# Side-chain changes in a minibinder against the tail fiber assembly protein gpK

A tryptophan projects from a helix of lambda gpK, a virus tail fiber assembly protein from Pseudomonas. The starting 87-residue minibinder met this helix with two helices of its own and laid a loop along a nearby target strand. All structures and outcomes were computed, and none was checked by measurement.

Target: MYYFDPRTSGFYLHKVDGAVALSNEAYWFLIGGQSEGRVIVIGNDGQPVLKVPEKTHEELLVEANARANTLLAVATTRIAPLQDAEDLGDASLLEIALLKQWKQYRVDVNRVSDQTGYPMNVDWPAPPA

Starting binder: GKENRKIIPNPKIAPAMARVYKKVLPRVKGKSSIDALYDIMDRMGLAFANDIDIEKARKTFEKLYKKYKNIPEMKELLDFFKKVLYQ

Backbone model:
């Protein structure tokens, strides 16, 4: 029998005022989850449960910026030869259509940082088929 | 000692124990095997908590090994602690 004190986030062998009793199974699952980077919070029934820590605003911003930069690079790579073909007057009808679609996609990706929900709730444009 | 002493799990051993526990638990069936699982986990968990006395931990393990070596579901768990304590 173990006890968890939510005030200290500590485990004890003896009852401490305000501590929640834990089965042996609950204790070992909490230890395992904590070691994997999860945090212990008190659930709706007053029992300790594992939660994945929420990402900070700064972490979300770094991730969204990195994704946007990756998508811009992909679009630029797809646009370059299509643009060359058009500039040389040698683009096929398919190449002209793809060029327009990839250019629109690149514009949309470049504008995701202007979205009200950025970086927490981003509507990412879909690339051309 | 102290009745209100906080359990401080070892930062390397406790995660390894939790992993082997999760691996072994689904294969353990019946009350006697479940009781053996938690007898081993709890006593070795306390042996590796706070200030570790390696010789006391070895003595505790030897008692558990003698008691449970004939339960096939406990073999992997006992082998884990044997490696931790003697290698």
């Amino acid at each position: 029998m173990y006890y968890f004190d939510p005030r200290t986030s500590g485990f004890y062998l003896h009852k401490v005022d305000g501590a929640v009793a834990l089965s042996n199974e609950a204790y070992w699952f909490l230890i395992g989850g904590q070691s994997e980077g999860r945090v212990i919070v008190i659930g709706n029934d007053g029992q300790p449960v594992l939660k994945v820590p929420e990402k900070t605003h700064e972490e979300l911003l770094v991730e969204a910026n990195a994704r946007a930069n990756t998508l811009l690079a992909v679009a630029t790579t797809r646009i370059a030869p299509l643009q060359d073909a058009e500039d040389l007057g040698d683009a096929s009808l398919l190449e002209i259509a793809l060029l327009k679609q990839w250019k629109q996609y690149r514009v949309d990706v470049n504008r995701v940082s202007d979205q009200t929900g950025y970086p927490m709730n981003v509507d990412w444009p879909a690339p051309p088929a | 000692g102290k009745e209100n002493r906080k359990i401080i799990p070892n930062p390397k051993i406790a995660p390894a124990m939790a992993r082997v526990y999760k691996k072994v638990l689904p294969r353990v069936k019946g009350k006697s095997s479940i009781d053996a699982l938690y007898d081993i986990m709890d006593r070795m968990g306390l042996a590796f908590a706070n200030d570790i006395d390696i010789e006391k931990a070895r003595k505790t393990f030897e008692k558990l090994y003698k008691k449970y070596k004939n339960i096939p579901e406990m073999k992997e768990l006992l082998d884990f602690f044997k490696k931790v304590l003697y290698q």

Each mutant was compared with the parent sequence, the best binder up to that point.

## 1. Y21F

Y21, in the binder's first helix, packed against target W28. The change was predicted to be harmless, with no clear gain, and the parent sequence was kept. Phenylalanine contacted target E25, W28 and F29, suggesting that the ring could serve without its hydroxyl.

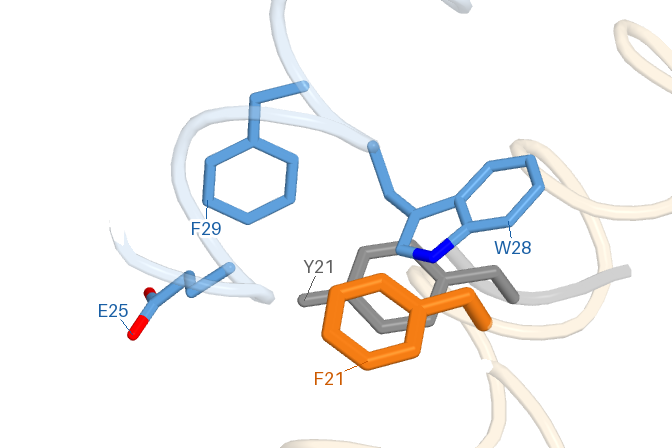
Y21F beside target E25, W28 and F29, with the old side chain gray, the new one orange and target residues blue. These views use one predicted model apiece and draw its polar contacts as dashes; the text follows the consensus of the predictions, so the two can differ.

## 2. A18M/D42N

Binder A18, in the first helix, grazed target W28 and G32, while D42, in the second, hydrogen-bonded to target Y2 and N24. The pair was predicted to be helpful and entered the parent sequence. Methionine packed on target W28, I31 and G32, and asparagine added a hydrogen bond to W28. In the binder's loop, N4 and K6 gained hydrogen bonds to the target backbone as E3 lost one. Fuller packing and extra bonds may both have contributed, since neither change was tested alone.

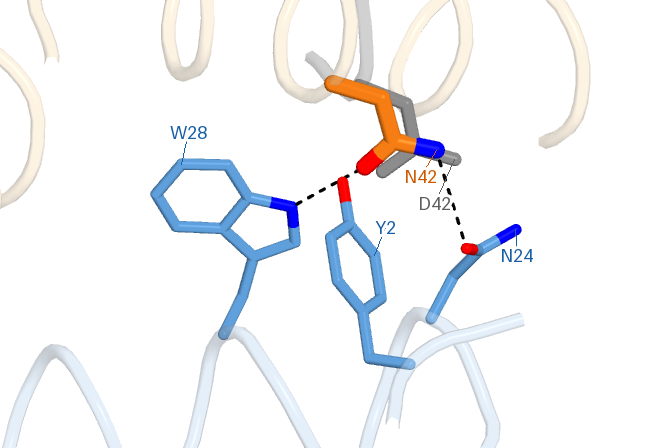
D42N with target Y2, N24 and W28.

## 3. P9K

Binder loop residue P9 only brushed target I31. Lysine here was predicted to be very harmful, and no reliable pose emerged. So small a contact does not explain this; proline's rigid backbone may have shaped the loop.

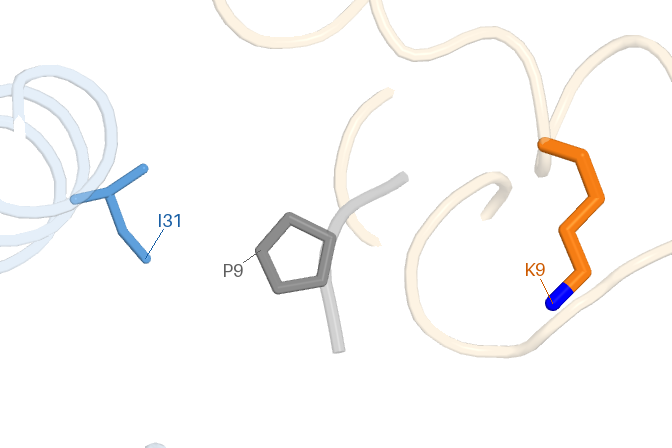
P9K superimposed on the parent's pose, near target I31.

## 4. L25Y

L25, in the binder's first helix, had no consistent target contact. Tyrosine was predicted to be helpful and was carried forward. It packed against target E25 and hydrogen-bonded to it, probably because the longer side chain brought a hydroxyl within reach of the carboxylate.

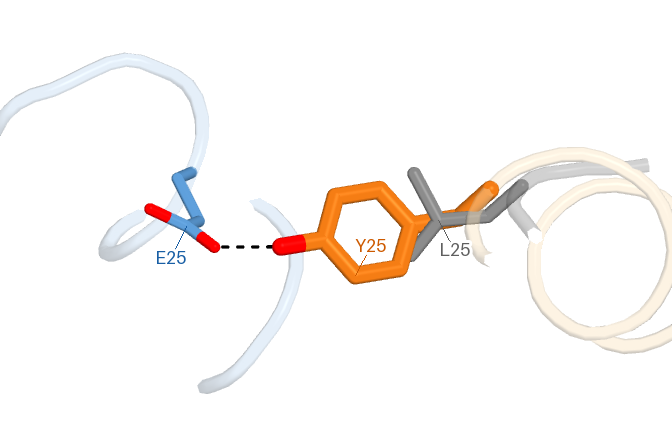
L25Y with target E25.

## 5. K6V/L46F

Binder K6 lay against target G10 and Y12 and hydrogen-bonded to the backbone of T8; L46, in the second helix, packed on target L13. Together the changes were predicted to be very harmful. Phenylalanine still met L13, but valine contacted only target F11, and binder N4 lost its backbone bond to target H14. The loop apparently shifted, although either change could have been responsible.

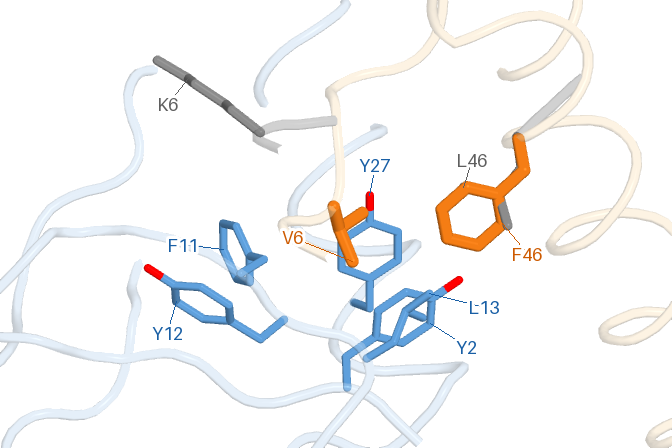
K6V/L46F near target Y2, F11, Y12, L13 and Y27, with the old binder superimposed on the new pose.

## 6. N4F

In the binder's loop, N4 packed on target Y12 and H14 and hydrogen-bonded to the H14 backbone. This mutant was predicted to be harmful. Phenylalanine rested on target H14 and V16, but the packing apparently did not compensate for the missing amide bond to the target.

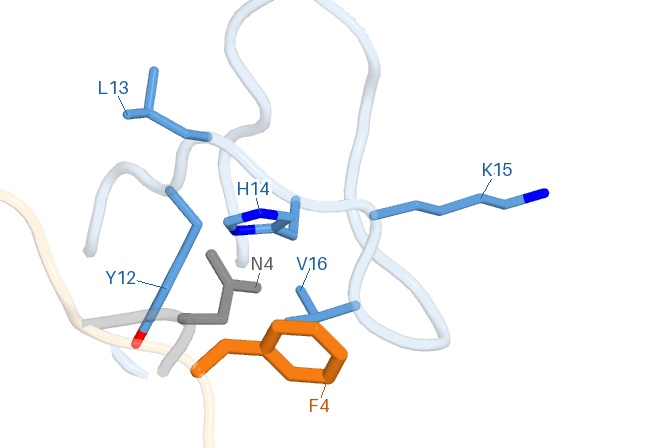
N4F beside target residues Y12 to V16.

## 7. K6Y/L46V

These changes replaced the binder lysine bonded to target T8 and the leucine against target L13. The combination was predicted to be severely harmful. No dependable complex was modelled, so contacts offered no explanation.

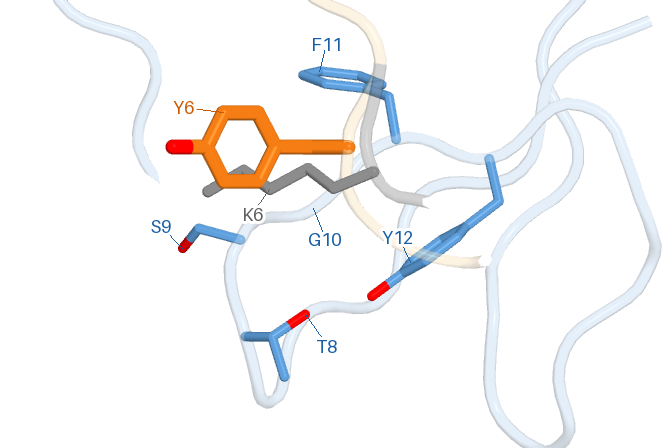
K6Y beside target residues T8 to Y12.

## 8. I7E

Binder loop residue I7 packed among target Y2, F11, Y12 and L13 and shared a backbone hydrogen bond with F11. Glutamate was predicted to be very harmful and left the binder's placement uncertain. A charge was probably costly to bury in this aromatic and aliphatic patch.

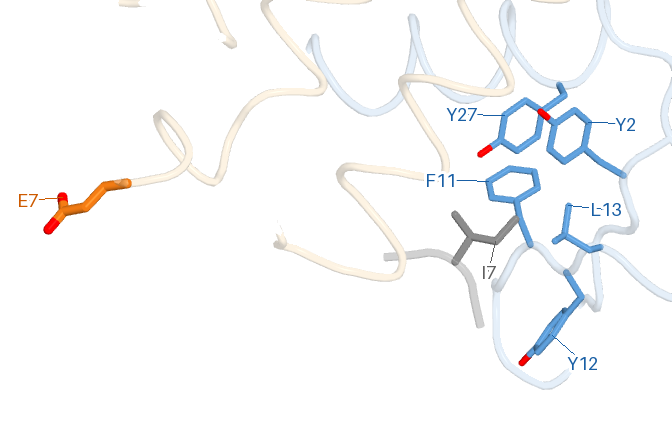
I7E superimposed on the parent's pose, among target Y2, F11, Y12, L13 and Y27.

## 9. Y38R

From the binder's second helix, Y38 covered target N24, E25 and W28. The predicted effect was strongly harmful. Arginine formed a salt bridge with E25, but the ring's packing disappeared, as did binder Y25's contacts with E25 and K6's bond to target T8. One charge pair seemed a poor substitute for a broad aromatic surface.

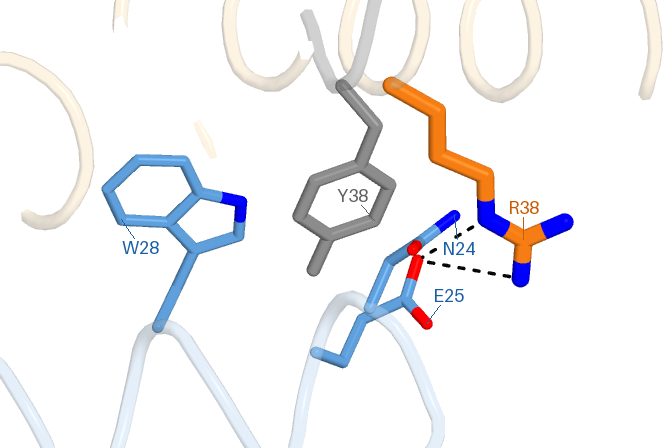
Y38R with target N24, E25 and W28.

## 10. N4D

This change replaced the binder amide bonded to the target H14 backbone with a similarly sized carboxylate. It was predicted to be harmful. Aspartate lost that bond and barely reached target Y12, perhaps because it cannot donate a hydrogen bond as asparagine can.

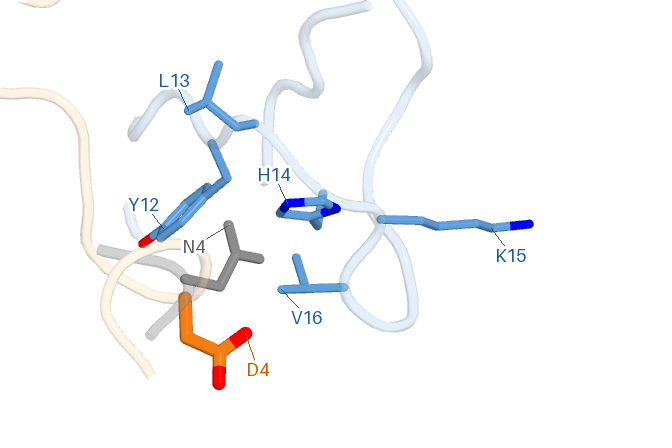
N4D beside target residues Y12 to V16.

## 11. L46E

Binder L46 made a leucine-to-leucine contact with target L13. Glutamate was predicted to be harmful here. It only skimmed L13, and binder M18 lost target I31. The charged group was probably a poor partner for a nonpolar surface.

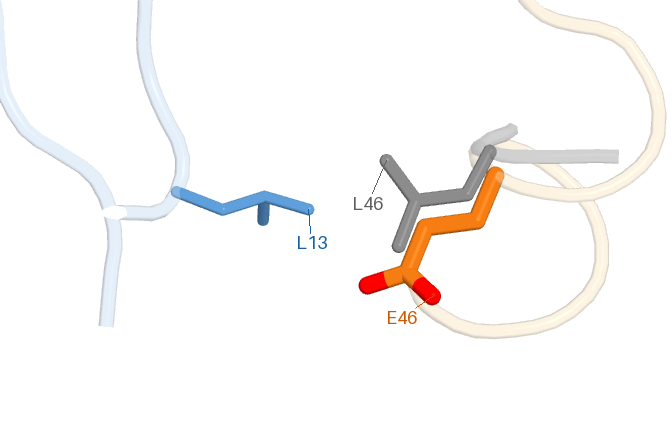
L46E with target L13.

## 12. K6Y

Binder K6, which spanned target T8, G10 and Y12, was changed with L46 left intact. Tyrosine alone was predicted to be very harmful, so it could have accounted for the result of mutant 7. It scarcely touched target F11, the T8 bond vanished, and binder N4 lost its contacts with target Y12 and H14. The bulky ring probably displaced the loop.

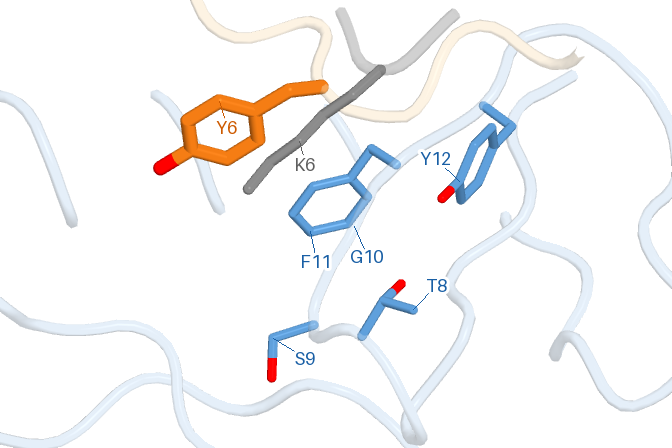
K6Y alongside target T8, S9, G10, F11 and Y12.

## 13. M18I

Binder M18 packed on target W28, I31 and G32. Isoleucine was predicted to be harmless but no better, so methionine stayed. The new side chain retained W28 and G32, while binder P9 picked up I31. Either nonpolar residue seemed adequate here.

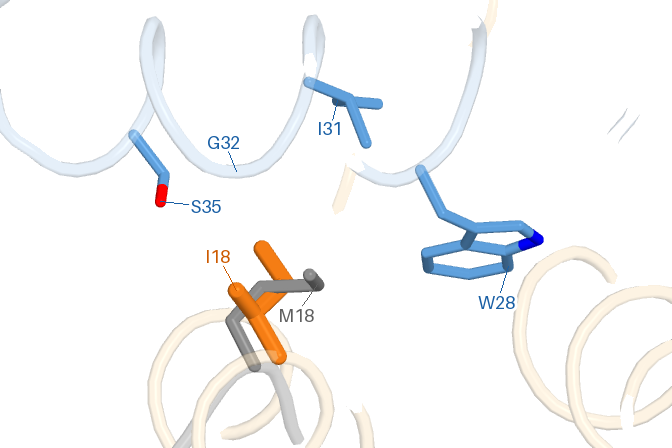
M18I with target W28, I31, G32 and S35.

## 14. N4E

Binder N4, which contacted target Y12 and H14, was replaced by a longer, acidic residue. The prediction was again for a harmful change. Glutamate touched only target V16. Like phenylalanine and aspartate, it lacked a side-chain donor, a plausible shared reason for losing the H14 backbone bond.

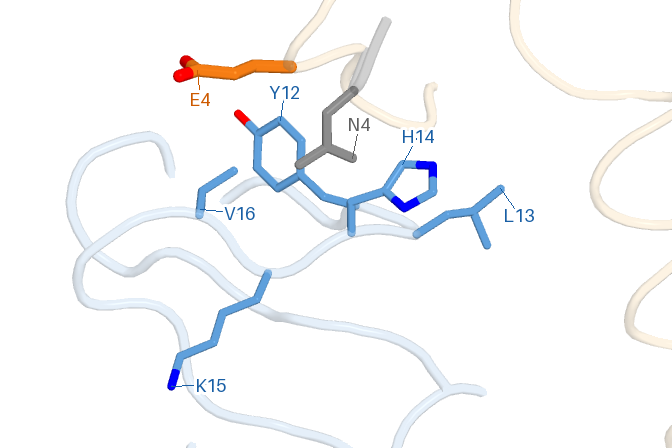
N4E beside target residues Y12 to V16.

## 15. M17F

M17, in the binder's first helix, packed against target W28. Phenylalanine was predicted to be harmful. It made no stable target contact, possibly because a rigid ring could not follow the flexible methionine's path to the tryptophan.

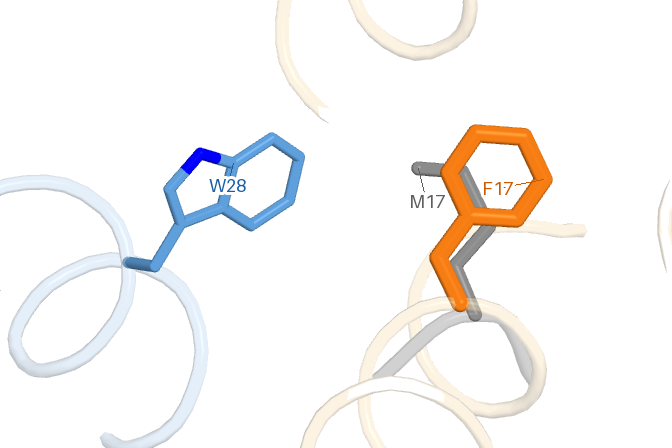
M17F with target W28.

## 16. K6R

This change preserved the positive charge of binder K6, the partner of target T8, G10 and Y12. It was predicted to be harmful. Arginine kept all those contacts, but binder N4 lost target Y12 and H14. Every modelled pose with a replacement at position 6 had disturbed N4, suggesting that lysine helped seat the whole loop.

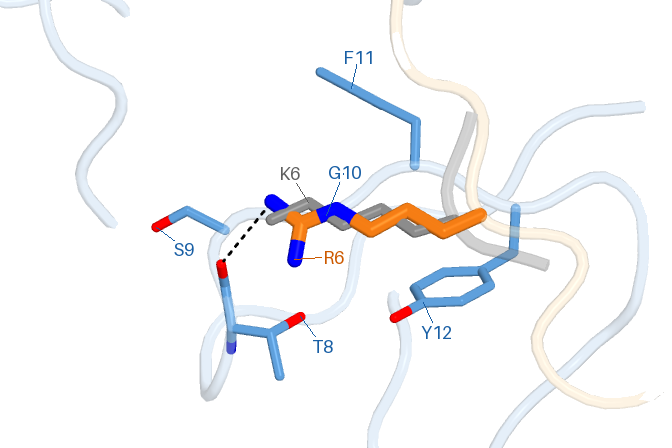
K6R beside target residues T8 to Y12.

## 17. K29H/M41L

Binder loop residue K29 grazed target E25, and M41, in the second helix, packed on target W28. The pair was predicted to be very harmful. Histidine had no lasting target contact, while leucine still met W28. These small differences did not explain the size of the loss, and neither change was isolated.

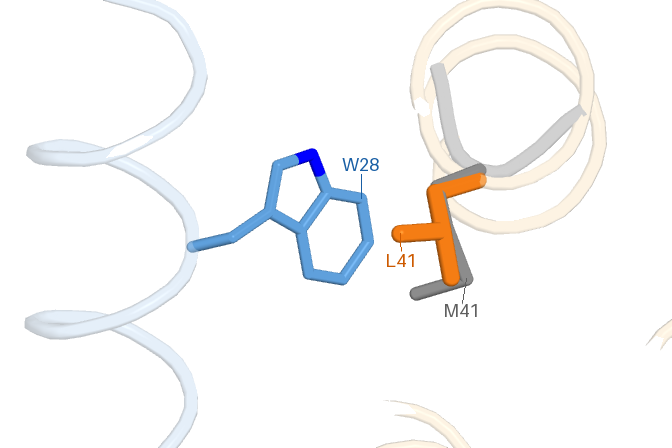
M41L with target W28.

## The resulting design

The best design was mutant 4, carrying A18M/L25Y/D42N. It was predicted to bind far better than the starting binder, with a confidently modelled interface.

Final binder: GKENRKIIPNPKIAPAMMRVYKKVYPRVKGKSSIDALYDIMNRMGLAFANDIDIEKARKTFEKLYKKYKNIPEMKELLDFFKKVLYQ

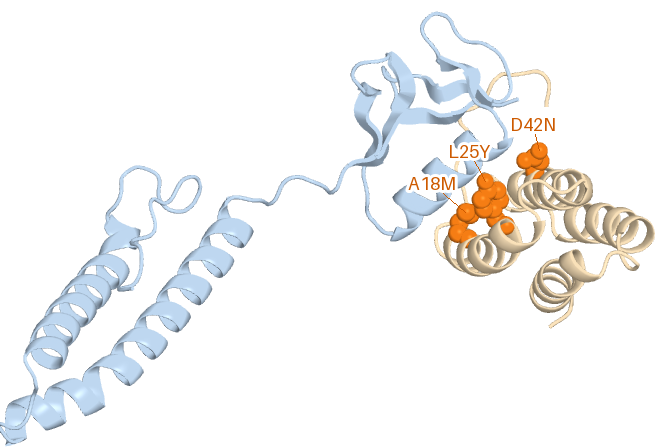
The final complex, with the target pale blue, the binder pale orange and side chains that differ from the start as orange spheres.

## What the target favored

The predictions favored enclosing target W28 with nonpolar and aromatic binder side chains: methionine at 17 and 41, methionine or isoleucine at 18, tyrosine or phenylalanine at 21, and tyrosine at 38. Hydrogen bonds bordered this cluster, from binder Y25 to target E25 and from binder N42 to target Y2, N24 and W28.

Along the target strand and its flanking loops, the predictions favored the binder's original residues: N4 and K6 for bonds to the target backbone, I7 for the hydrophobic patch, and P9, probably for loop shape. Leucine at binder position 46 suited target L13.

They disfavored acidic residues at binder positions 4, 7 and 46, aromatic rings at 4, 6 and 17, lysine at 9, arginine at 6, and trading the ring at 38 for a salt bridge.